# Side-chain recognition between an antibody Fv and a small hydrophilic protein

The target was the small hydrophilic protein from Actinoplanes.

Target sequence: MMIHRVGREPDVTRHDDDTAHRHRTSSTMHDTAAQLERTEALMHAAAERSPDPETKARQHALADRITAQAKAIDRRADDLDDA

Starting Fv, with VH and VL each numbered sequentially: VH: EVQLVESGGGLVQPGGSLRLSCAASGFTFSNFTMNWVRQAPGKGLEWVGEIFGRLFNYTTHYAESVKGRFTISRDDSKNSLYLQMNSLKTEDTAVYYCARLGSRPVRGKNNDYRADPWGQGTTVTVSS VL: DIVMTQTPLSLSVTPGQPASISCKSSQSLLVSSGRTYLNWVLQKPGQSPQRLIYEASNRDSGVPDRFSGSGSGTDFTLKISRVEAEDVGVYYCMQSLGPRTFGQGTKLEIK

Structure prediction before any mutation:
């Protein structure tokens, strides 16, 4: 088959647009993860001021779950950039 | 590029009021906690306060030295951060910086992973 | 408030020699997740501050590898293996666990 595709192969332009959308999406995801980590830090600080060991442990555990969520979001954003 | 630009500094008498602004660009402003930090002439850095992003209902926290006198606000539609300063004292004289103060590099446009942005600062002078 | 104490407050170093700055926090900055909420910030003469180190030991992008951070819990150190003229400025430790607080700063000069 020897078709010089007479018309356009706009795939190059579409790839650039798709790549740009992926980077905007991954950038927003990284930004969200960073905000979650800021909140996690404050929750750990508040937990240290808790008067009761059980409440303190529960608050630290909650903050750790937010850390896990932030890391998962970062990983998905990295995967999206690599696609 | 990620950028923060402060404005609104000037000369004011003790007991007066002043409002500072910080224009942000190059990142999703509504997601981020934003901070004000000040530096008195010849002195070190002093955190003034913060305002959380949209996901955390714009909660604010302040340094004890400014509680009740300063108010941090933001307008995400304008990518702008504000510091309303009331009942100003001579010890409030400083360069005021806005800063993101994130816990780690954030991937962004042009792969700029450097330290979170700080503005250039705006000078507030409280003097009789 | 978490109090951050730096030593020394001033440091004069011959170019090419090492430098070391200590920072102590009034409470542990290490949390159960294993994260440590300690940062090092440099303000060069006439410039805005910039972060050098995050989470106690990680260099920000573009920071030379002669800078290293270490420490645990409440005791932290910033080291410069070979000081250069461009390293002059004031170094601050900053905790980001609670409402942010800075150390007093350490002024680094070349002698």
């Amino acid at each position: 088959m020897m078709i010089h595709r007479v018309g356009r192969e706009p795939d190059v332009t579409r790839h650039d647009d798709d790549t740009a959308h992926r980077h905007r999406t991954s950038s927003t995801m990284h930004d969200t993860a960073a905000q979650l980590e800021r909140t996690e830090a404050l929750m750990h600080a508040a937990a240290e001021r808790s008067p009761d060991p059980e409440t303190k442990a529960r608050q630290h555990a909650l903050a750790d779950r937010i850390t896990a969520q932030a890391k998962a979001i970062d990983r998905r954003a990295d995967d999206l950039d690599d696609a | 590029e990620v950028q923060l630009v402060e404005s609104g500094g000037g000369l004011v008498q003790p007991g007066g009021s002043l409002r500072l602004s910080c224009a942000a660009s190059g990142f999703t402003f509504s997601n981020f906690t934003m901070n004000w930090v000040r530096q008195a002439p010849g002195k070190g850095l002093e955190w003034v306060g913060e305002i959380f992003g949209r996901l955390f209902n714009y909660t604010t926290h302040y340094a004890e030295s400014v509680k009740g006198r300063f108010t941090i606000s933001r307008d995400d539609s304008k990518n702008s951060l504000y510091l309303q300063m009331n009942s100003l004292k001579t010890e409030d004289t400083a360069v005021y910086y806005c800063a993101r103060l994130g816990s780690r590099p954030v991937r962004g446009k042009n792969n700029d992973y450097r330290a979170d942005p700080w503005g250039q600062g705006t000078t507030v002078t409280v003097s009789s | 408030d978490i109090v951050m104490t730096q030593t020394p407050l001033s440091l004069s170093v011959t170019p090419g020699q090492p430098a070391s700055i200590s920072c102590k926090s009034s409470q542990s900055l290490l949390v159960s997740s294993g994260r440590t909420y300690l940062n090092w910030v440099l303000q060069k003469p006439g410039q805005s501050p910039q972060r050098l180190i995050y989470e106690a030991s990680n260099r920000d992008s573009g920071v030379p590898d002669r800078f290293s951070g270490s420490g645990s819990g409440t005791d932290f150190t910033l080291k410069i293996s070979r000081v250069e003229a461009e390293d002059v400025g004031v170094y601050y430790c900053m905790q980001s666990l609670g409402p942010r607080t800075f150390g007093q700063g350490t002024k680094l000069e070349i002698k």

All structures and mutational effects were predicted by computation, and none was measured in an experiment.

## Design 1: VH F32Y, VH R104K and VL G98R

The mutations VH F32Y, VH R104K and VL G98R decreased predicted affinity, and the starting Fv remained the parent sequence. VH F32 had rested against target D31 and A34, VH R104 had formed salt bridges with target E37 and D74, and VL G98 had grazed target R38. An arginine there may have repelled R38, but the mutant could not be placed reliably, so its contacts were unknown.

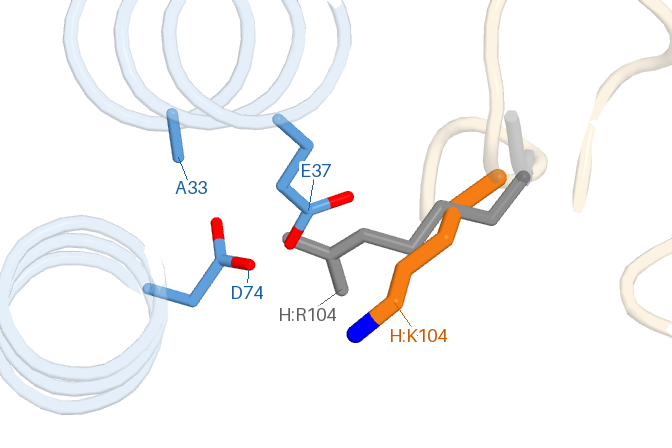
VH R104K overlaid on the parent pose, with the old side chain gray, the new one orange, and target A33, E37 and D74 blue. Dashes in these pictures mark polar contacts in a single prediction; the text counts only contacts that most of the models share.

## Design 2: VH T33N and VH G102P

VH T33N with VH G102P gave a better predicted binder, which became the parent sequence. The contacts did not explain the gain. VH T33 had hydrogen-bonded to target Q35 and packed against R38, whereas asparagine only brushed them, and VH position 102 made no lasting contact before or after. Proline may have stiffened CDR-H3 in a useful shape, but it was not tested alone.

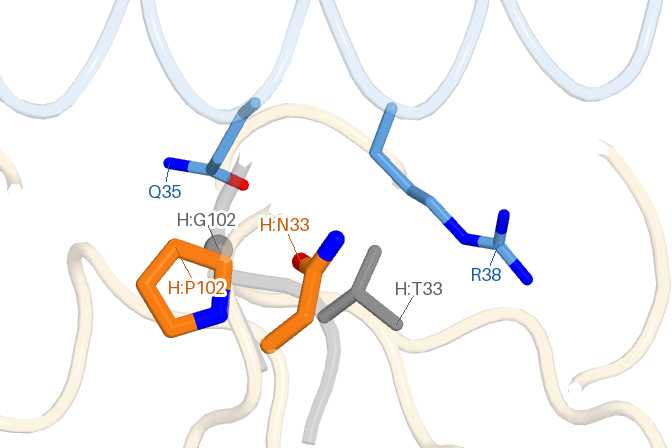
VH T33N and VH G102P, shown with target Q35 and R38.

## Design 3: VH E50Y and VL R100D

The predicted effect of VH E50Y and VL R100D was strongly negative. Target R38 had formed a salt bridge with VH E50 while lying near the like charge of VL R100. Aspartate could in principle have offered a replacement partner, but no dependable binding mode emerged. The acid's location may therefore have mattered as much as its charge.

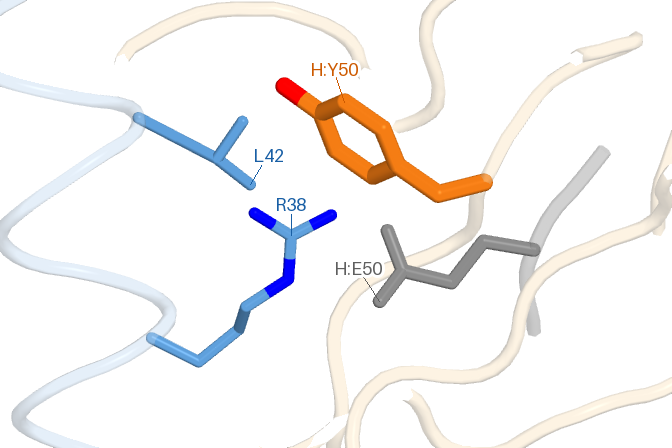
VH E50Y with target R38 and L42.

## Design 4: VL S96Q, VL G98P and VL R100H

Together, VL S96Q, G98P and R100H were predicted to be harmful. VL S96 and G98 had both made backbone hydrogen bonds to target R38. The new arrangement was uncertain, but proline forbids many backbone angles open to glycine, and a distorted CDR-L3 could have outweighed any relief from removing the charge of VL R100.

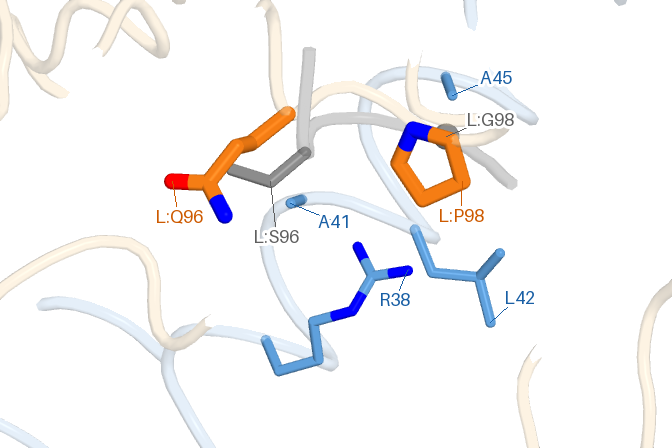
VL G98P and VL S96Q with target R38, A41, L42 and A45.

## Design 5: VH N31D, VH N33F and VH R107F

With VH N31D, N33F and R107F, predicted affinity decreased sharply, and the Fv found no well-defined position. VH N31 had hydrogen-bonded to target D31, which an aspartate would tend to repel. VH R107 had formed salt bridges with target D74 and D78, which phenylalanine cannot do. The ring at VH position 33 may also have crowded target Q35 and R38.

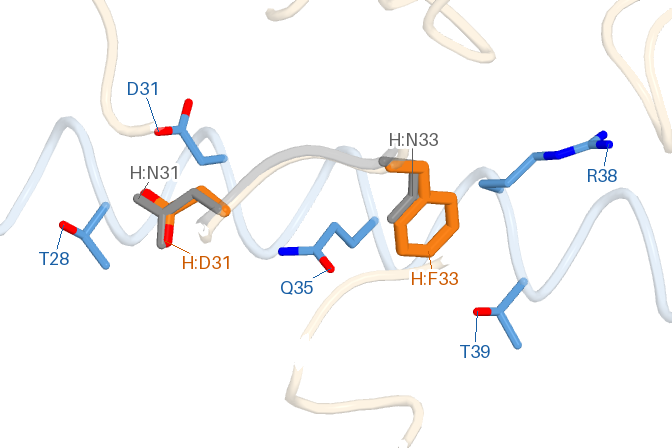
VH N31D and VH N33F overlaid on the parent pose, with target T28, D31, Q35, R38 and T39.

## Design 6: VH F56L and VL L30V

VH F56L and VL L30V increased predicted affinity, and both were carried forward. VH F56 had covered target Q35, L36 and T39, while leucine reached only Q35. Neither residue at VL position 30 engaged the target steadily. Elsewhere, VH V106 settled against target H30, but VH K109 stopped packing against target H23, as did VL R35 against target E37. These exchanges offered no clear reason for the improvement.

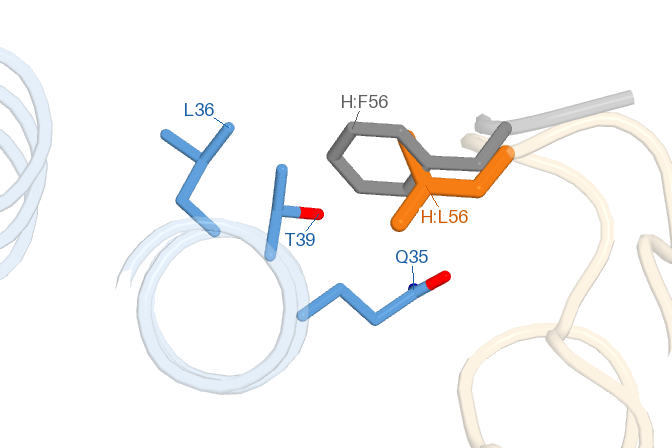
VH F56L with target Q35, L36 and T39.

## Design 7: VH G108Y and VL R100W

Combining VH G108Y with VL R100W produced a much poorer predicted binder. VH G108 had lightly touched target H30 and D81, and VL R100 had stood close to target R38. Two large rings may have been hard to accommodate, although the modelled complex was too uncertain to show a clash.

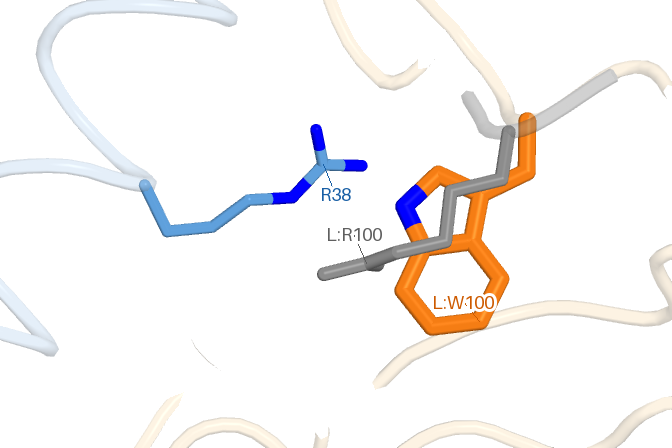
VL R100W with target R38.

## Design 8: VL R35N and VL L97G

For VL R35N and L97G, the predicted effect was negative. VL position 35 traded a salt bridge with target E37 for a hydrogen bond to E40. VL L97 had packed against target A41 and A45 and made backbone hydrogen bonds with R38 and L42, whereas glycine only skimmed this surface. VL S33 also lost its backbone bond to target D64. Alanines leave a shallow nonpolar patch on a helix, which probably needed a projecting side chain to cover it.

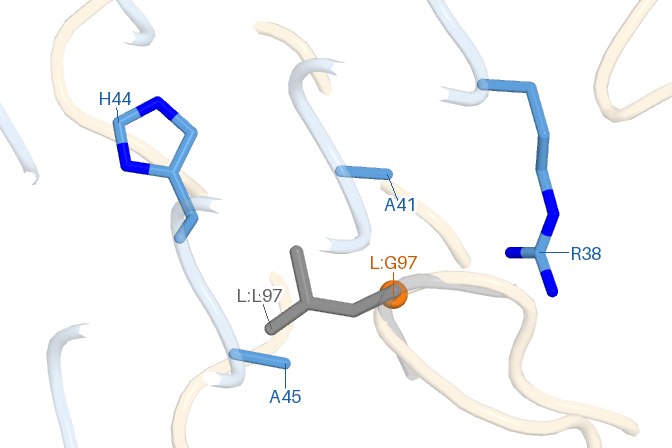
VL L97G with target R38, A41, H44 and A45.

## Design 9: VL S33T, VL L97D and VL G98L

VL S33T, L97D and G98L were predicted to be very harmful, and they left the binding geometry unresolved. Aspartate at VL position 97 would have faced target A41 and A45, where burying a charge is costly. Leucine at VL position 98 could have disturbed the backbone bond to target R38, and threonine could have altered the fit of VL S33 against target D64 and T67.

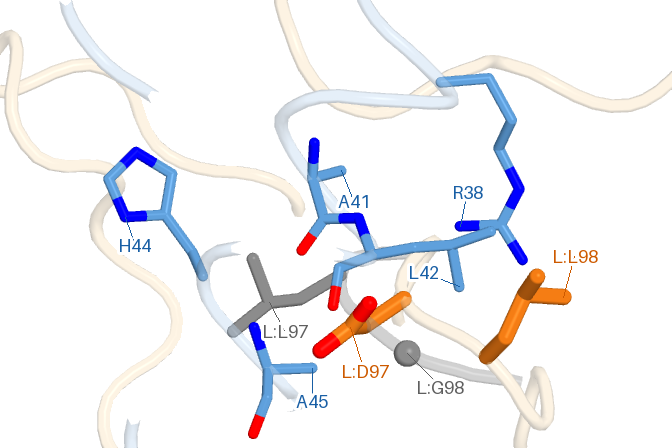
VL L97D and VL G98L overlaid on the parent pose, with target R38, A41, L42, H44 and A45.

## Design 10: VH P102A, VH K109R and VL P99L

After VH P102A, VH K109R and VL P99L, predicted affinity decreased greatly. VH K109 had hydrogen-bonded to the backbone of target D81 and formed a salt bridge with D82, while the prolines had made little or no contact. Since arginine preserved the charge, loss of loop rigidity was a plausible cause, but there was no trustworthy structure to confirm it.

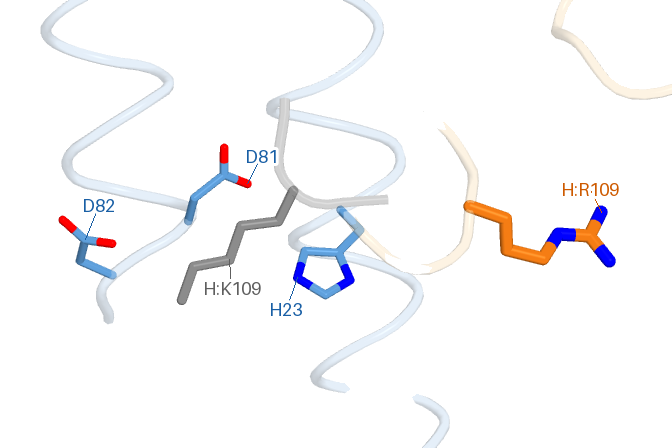
VH K109R overlaid on the parent pose, with target H23, D81 and D82.

## Design 11: VH E50Q and VH R107H

The pair VH E50Q and R107H had a strongly negative predicted effect, with no reliable placement on the target. Glutamine kept the size of VH E50 but lacked the charge that had paired with target R38. Histidine, shorter than arginine and mostly neutral, was unlikely to bridge target D74 and D78. Polarity alone appeared insufficient at one or both sites.

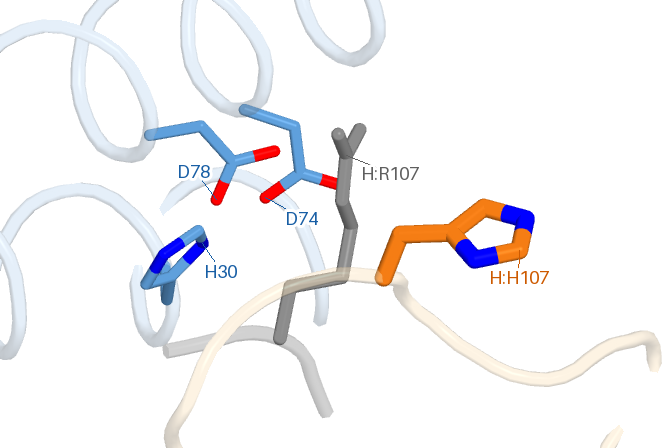
VH R107H with target H30, D74 and D78.

## Design 12: VL R35D and VL S96Q

VL R35D and S96Q made the Fv a far poorer predicted binder. The salt bridge from VL R35 to target E37 disappeared, and although aspartate paired with target K71, it also lay near the like charge of E40. VL Q96 lost the backbone bond that serine had made to target R38, and VL L97 lost its own to target R38 and L42. One new ion pair apparently could not offset repulsion and a loosened CDR-L3.

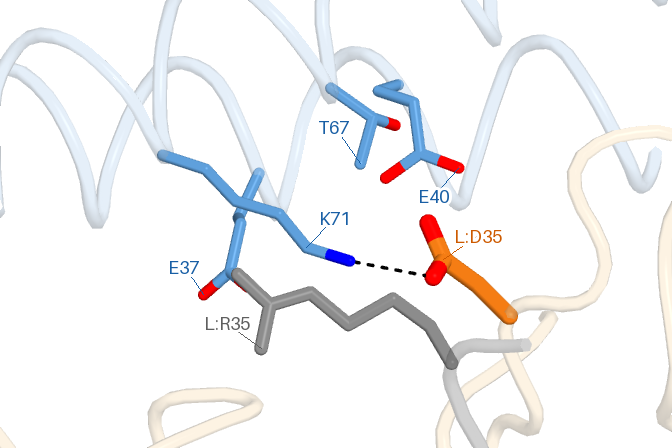
VL R35D with target E37, E40, T67 and K71.

## Design 13: VH L56F, VH S103L and VH N111R

Introducing VH L56F, S103L and N111R decreased predicted affinity. Yet each added contacts: phenylalanine reached target L36, leucine lay against target E37, and arginine touched target D78 and paired with D82. Against this, VH V106 lost its packing with target H30, VL Q27 its packing with target E48, and VL S33 its backbone bond to target D64. Those losses, or covering an acid with leucine, may have outweighed the additions.

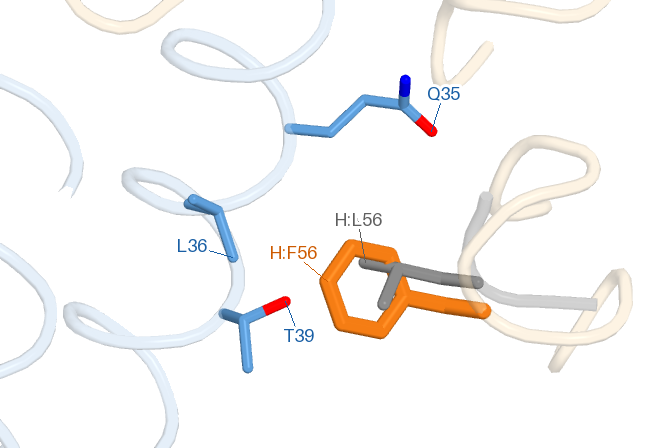
VH L56F with target Q35, L36 and T39.

## Design 14: VH L55F and VL S32D

VH L55F with VL S32D was predicted to be harmful. Phenylalanine kept the leucine's contacts with target T32 and Q35 and added D31. VL S32, however, had hydrogen-bonded to target D64, and aspartate replaced that bond with two neighbouring negative charges. This repulsion was the likelier cause, though the mutations were not separated.

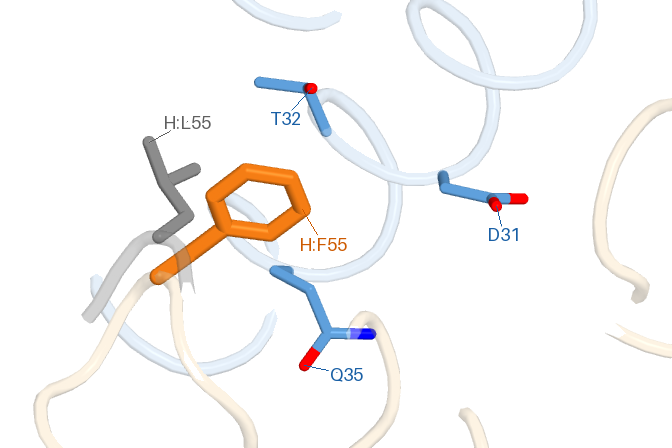
VH L55F with target D31, T32 and Q35.

## Design 15: VH G53I, VH L56F and VH A115G

The predicted effect of VH G53I, L56F and A115G was positive, and all three entered the parent sequence. Isoleucine packed against target Q35, which glycine had scarcely reached, and phenylalanine regained target L36. VH position 115 still made no steady contact. VH N33 gained side-chain and backbone hydrogen bonds to target Q35, while VH N31 lost its backbone bond there and VH L55 withdrew from target T32 and Q35.

A closer fit around target Q35 may have been responsible. Phenylalanine could not take the credit alone, since its removal had accompanied a predicted gain in design 6 and its return a loss in design 13.

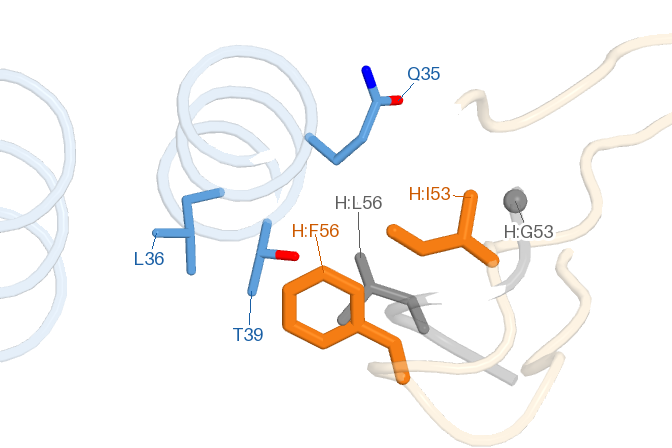
VH L56F and VH G53I with target Q35, L36 and T39.

## Design 16: VH S103R and VH R104K

VH S103R and R104K yielded a poorer predicted binder. VH R104 had bridged both target E37 and D74. In the mutant, VH R103 took E37 and VH K104 kept D74, while VH R107 lost its contacts with target H30 and D74. One broad guanidinium group seemed to serve these acids better than two adjacent cations, which may have displaced VH R107.

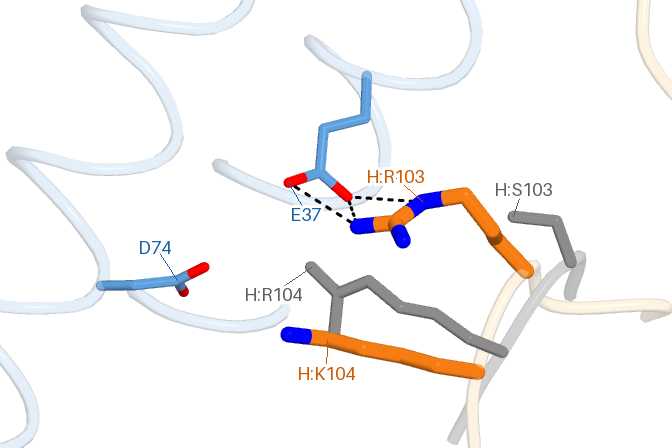
VH R104K and VH S103R with target E37 and D74.

## Design 17: VH F52V and VL R100G

With VH F52V and VL R100G, predicted affinity decreased steeply. The ring of VH F52 had lain across target R38, T39 and L42, and valine held none of them. Glycine removed the like charge of VL R100 beside target R38, but also its packing against that residue. Lost packing probably cost more than the reduced repulsion returned.

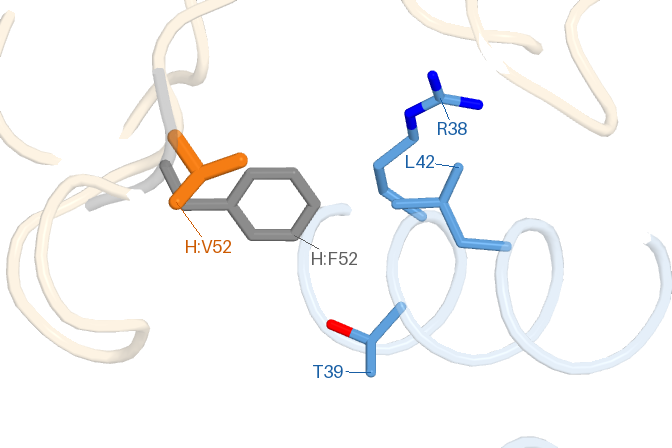
VH F52V with target R38, T39 and L42.

## Design 18: VH R104N and VH Y113H

VH R104N and Y113H were predicted to be highly harmful, and no convincing complex was obtained. VH Y113 had made only marginal contact with target D31. The more plausible cause was thus at VH position 104, where a short, neutral asparagine could not reproduce the salt bridges to target E37 and D74.

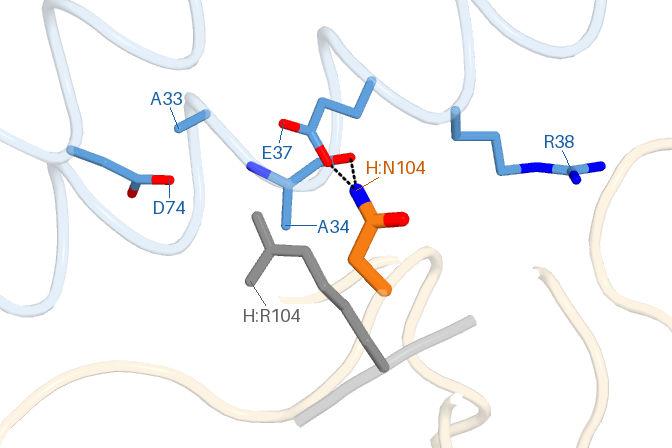
VH R104N with target A33, A34, E37, R38 and D74.

## The resulting Fv

Design 15 was the best overall and a far better predicted binder than the starting Fv, although its interface was modelled with only moderate confidence. It carried VH T33N, G53I, G102P and A115G and VL L30V, with VH position 56 restored to phenylalanine.

Final sequence: VH: EVQLVESGGGLVQPGGSLRLSCAASGFTFSNFNMNWVRQAPGKGLEWVGEIFIRLFNYTTHYAESVKGRFTISRDDSKNSLYLQMNSLKTEDTAVYYCARLPSRPVRGKNNDYRGDPWGQGTTVTVSS VL: DIVMTQTPLSLSVTPGQPASISCKSSQSLVVSSGRTYLNWVLQKPGQSPQRLIYEASNRDSGVPDRFSGSGSGTDFTLKISRVEAEDVGVYYCMQSLGPRTFGQGTKLEIK

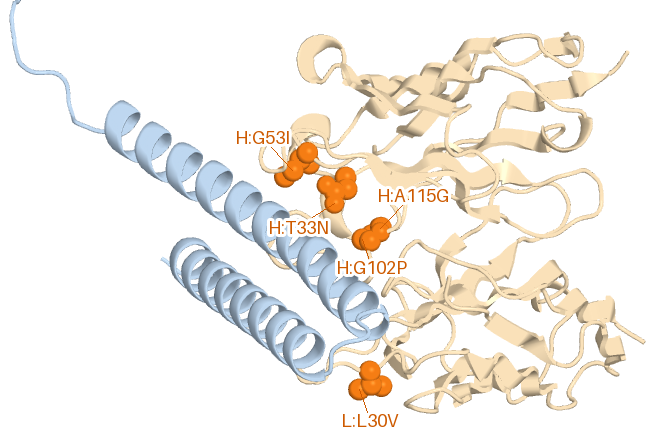
The final complex, with the target pale blue, the Fv pale orange, and side chains that differ from the start as orange spheres.

## What the predictions favored

The predictions favored matched charges along the target's helices: arginine at VH 104 for target E37 and D74, at VH 107 for target D74 and D78, and at VL 35 for target E37. Target R38 was best served by an acid at VH 50, an aromatic ring at VH 52 and the backbone of VL S96, L97 and G98. Despite its like charge, VL R100 was never replaced with a predicted gain.

Around target Q35, the favored arrangement combined hydrogen bonding from VH N33 with nonpolar packing from VH I53 and F56. Leucine at VL 97 suited target A41 and A45, and a small hydrogen-bond donor at VL 32 suited target D64.

The predictions disfavored placing acids beside target D31, E40 or D64, neutralizing the salt bridges, shrinking VH F52 or VL L97, and replacing the glycines at VL 98 and VH 108 with larger residues. Because every design combined mutations, each preference remained an inference. Extra contacts at the mutated sites did not by themselves raise predicted affinity, and the favored Fv kept its central charge pairs while fitting closely around target Q35.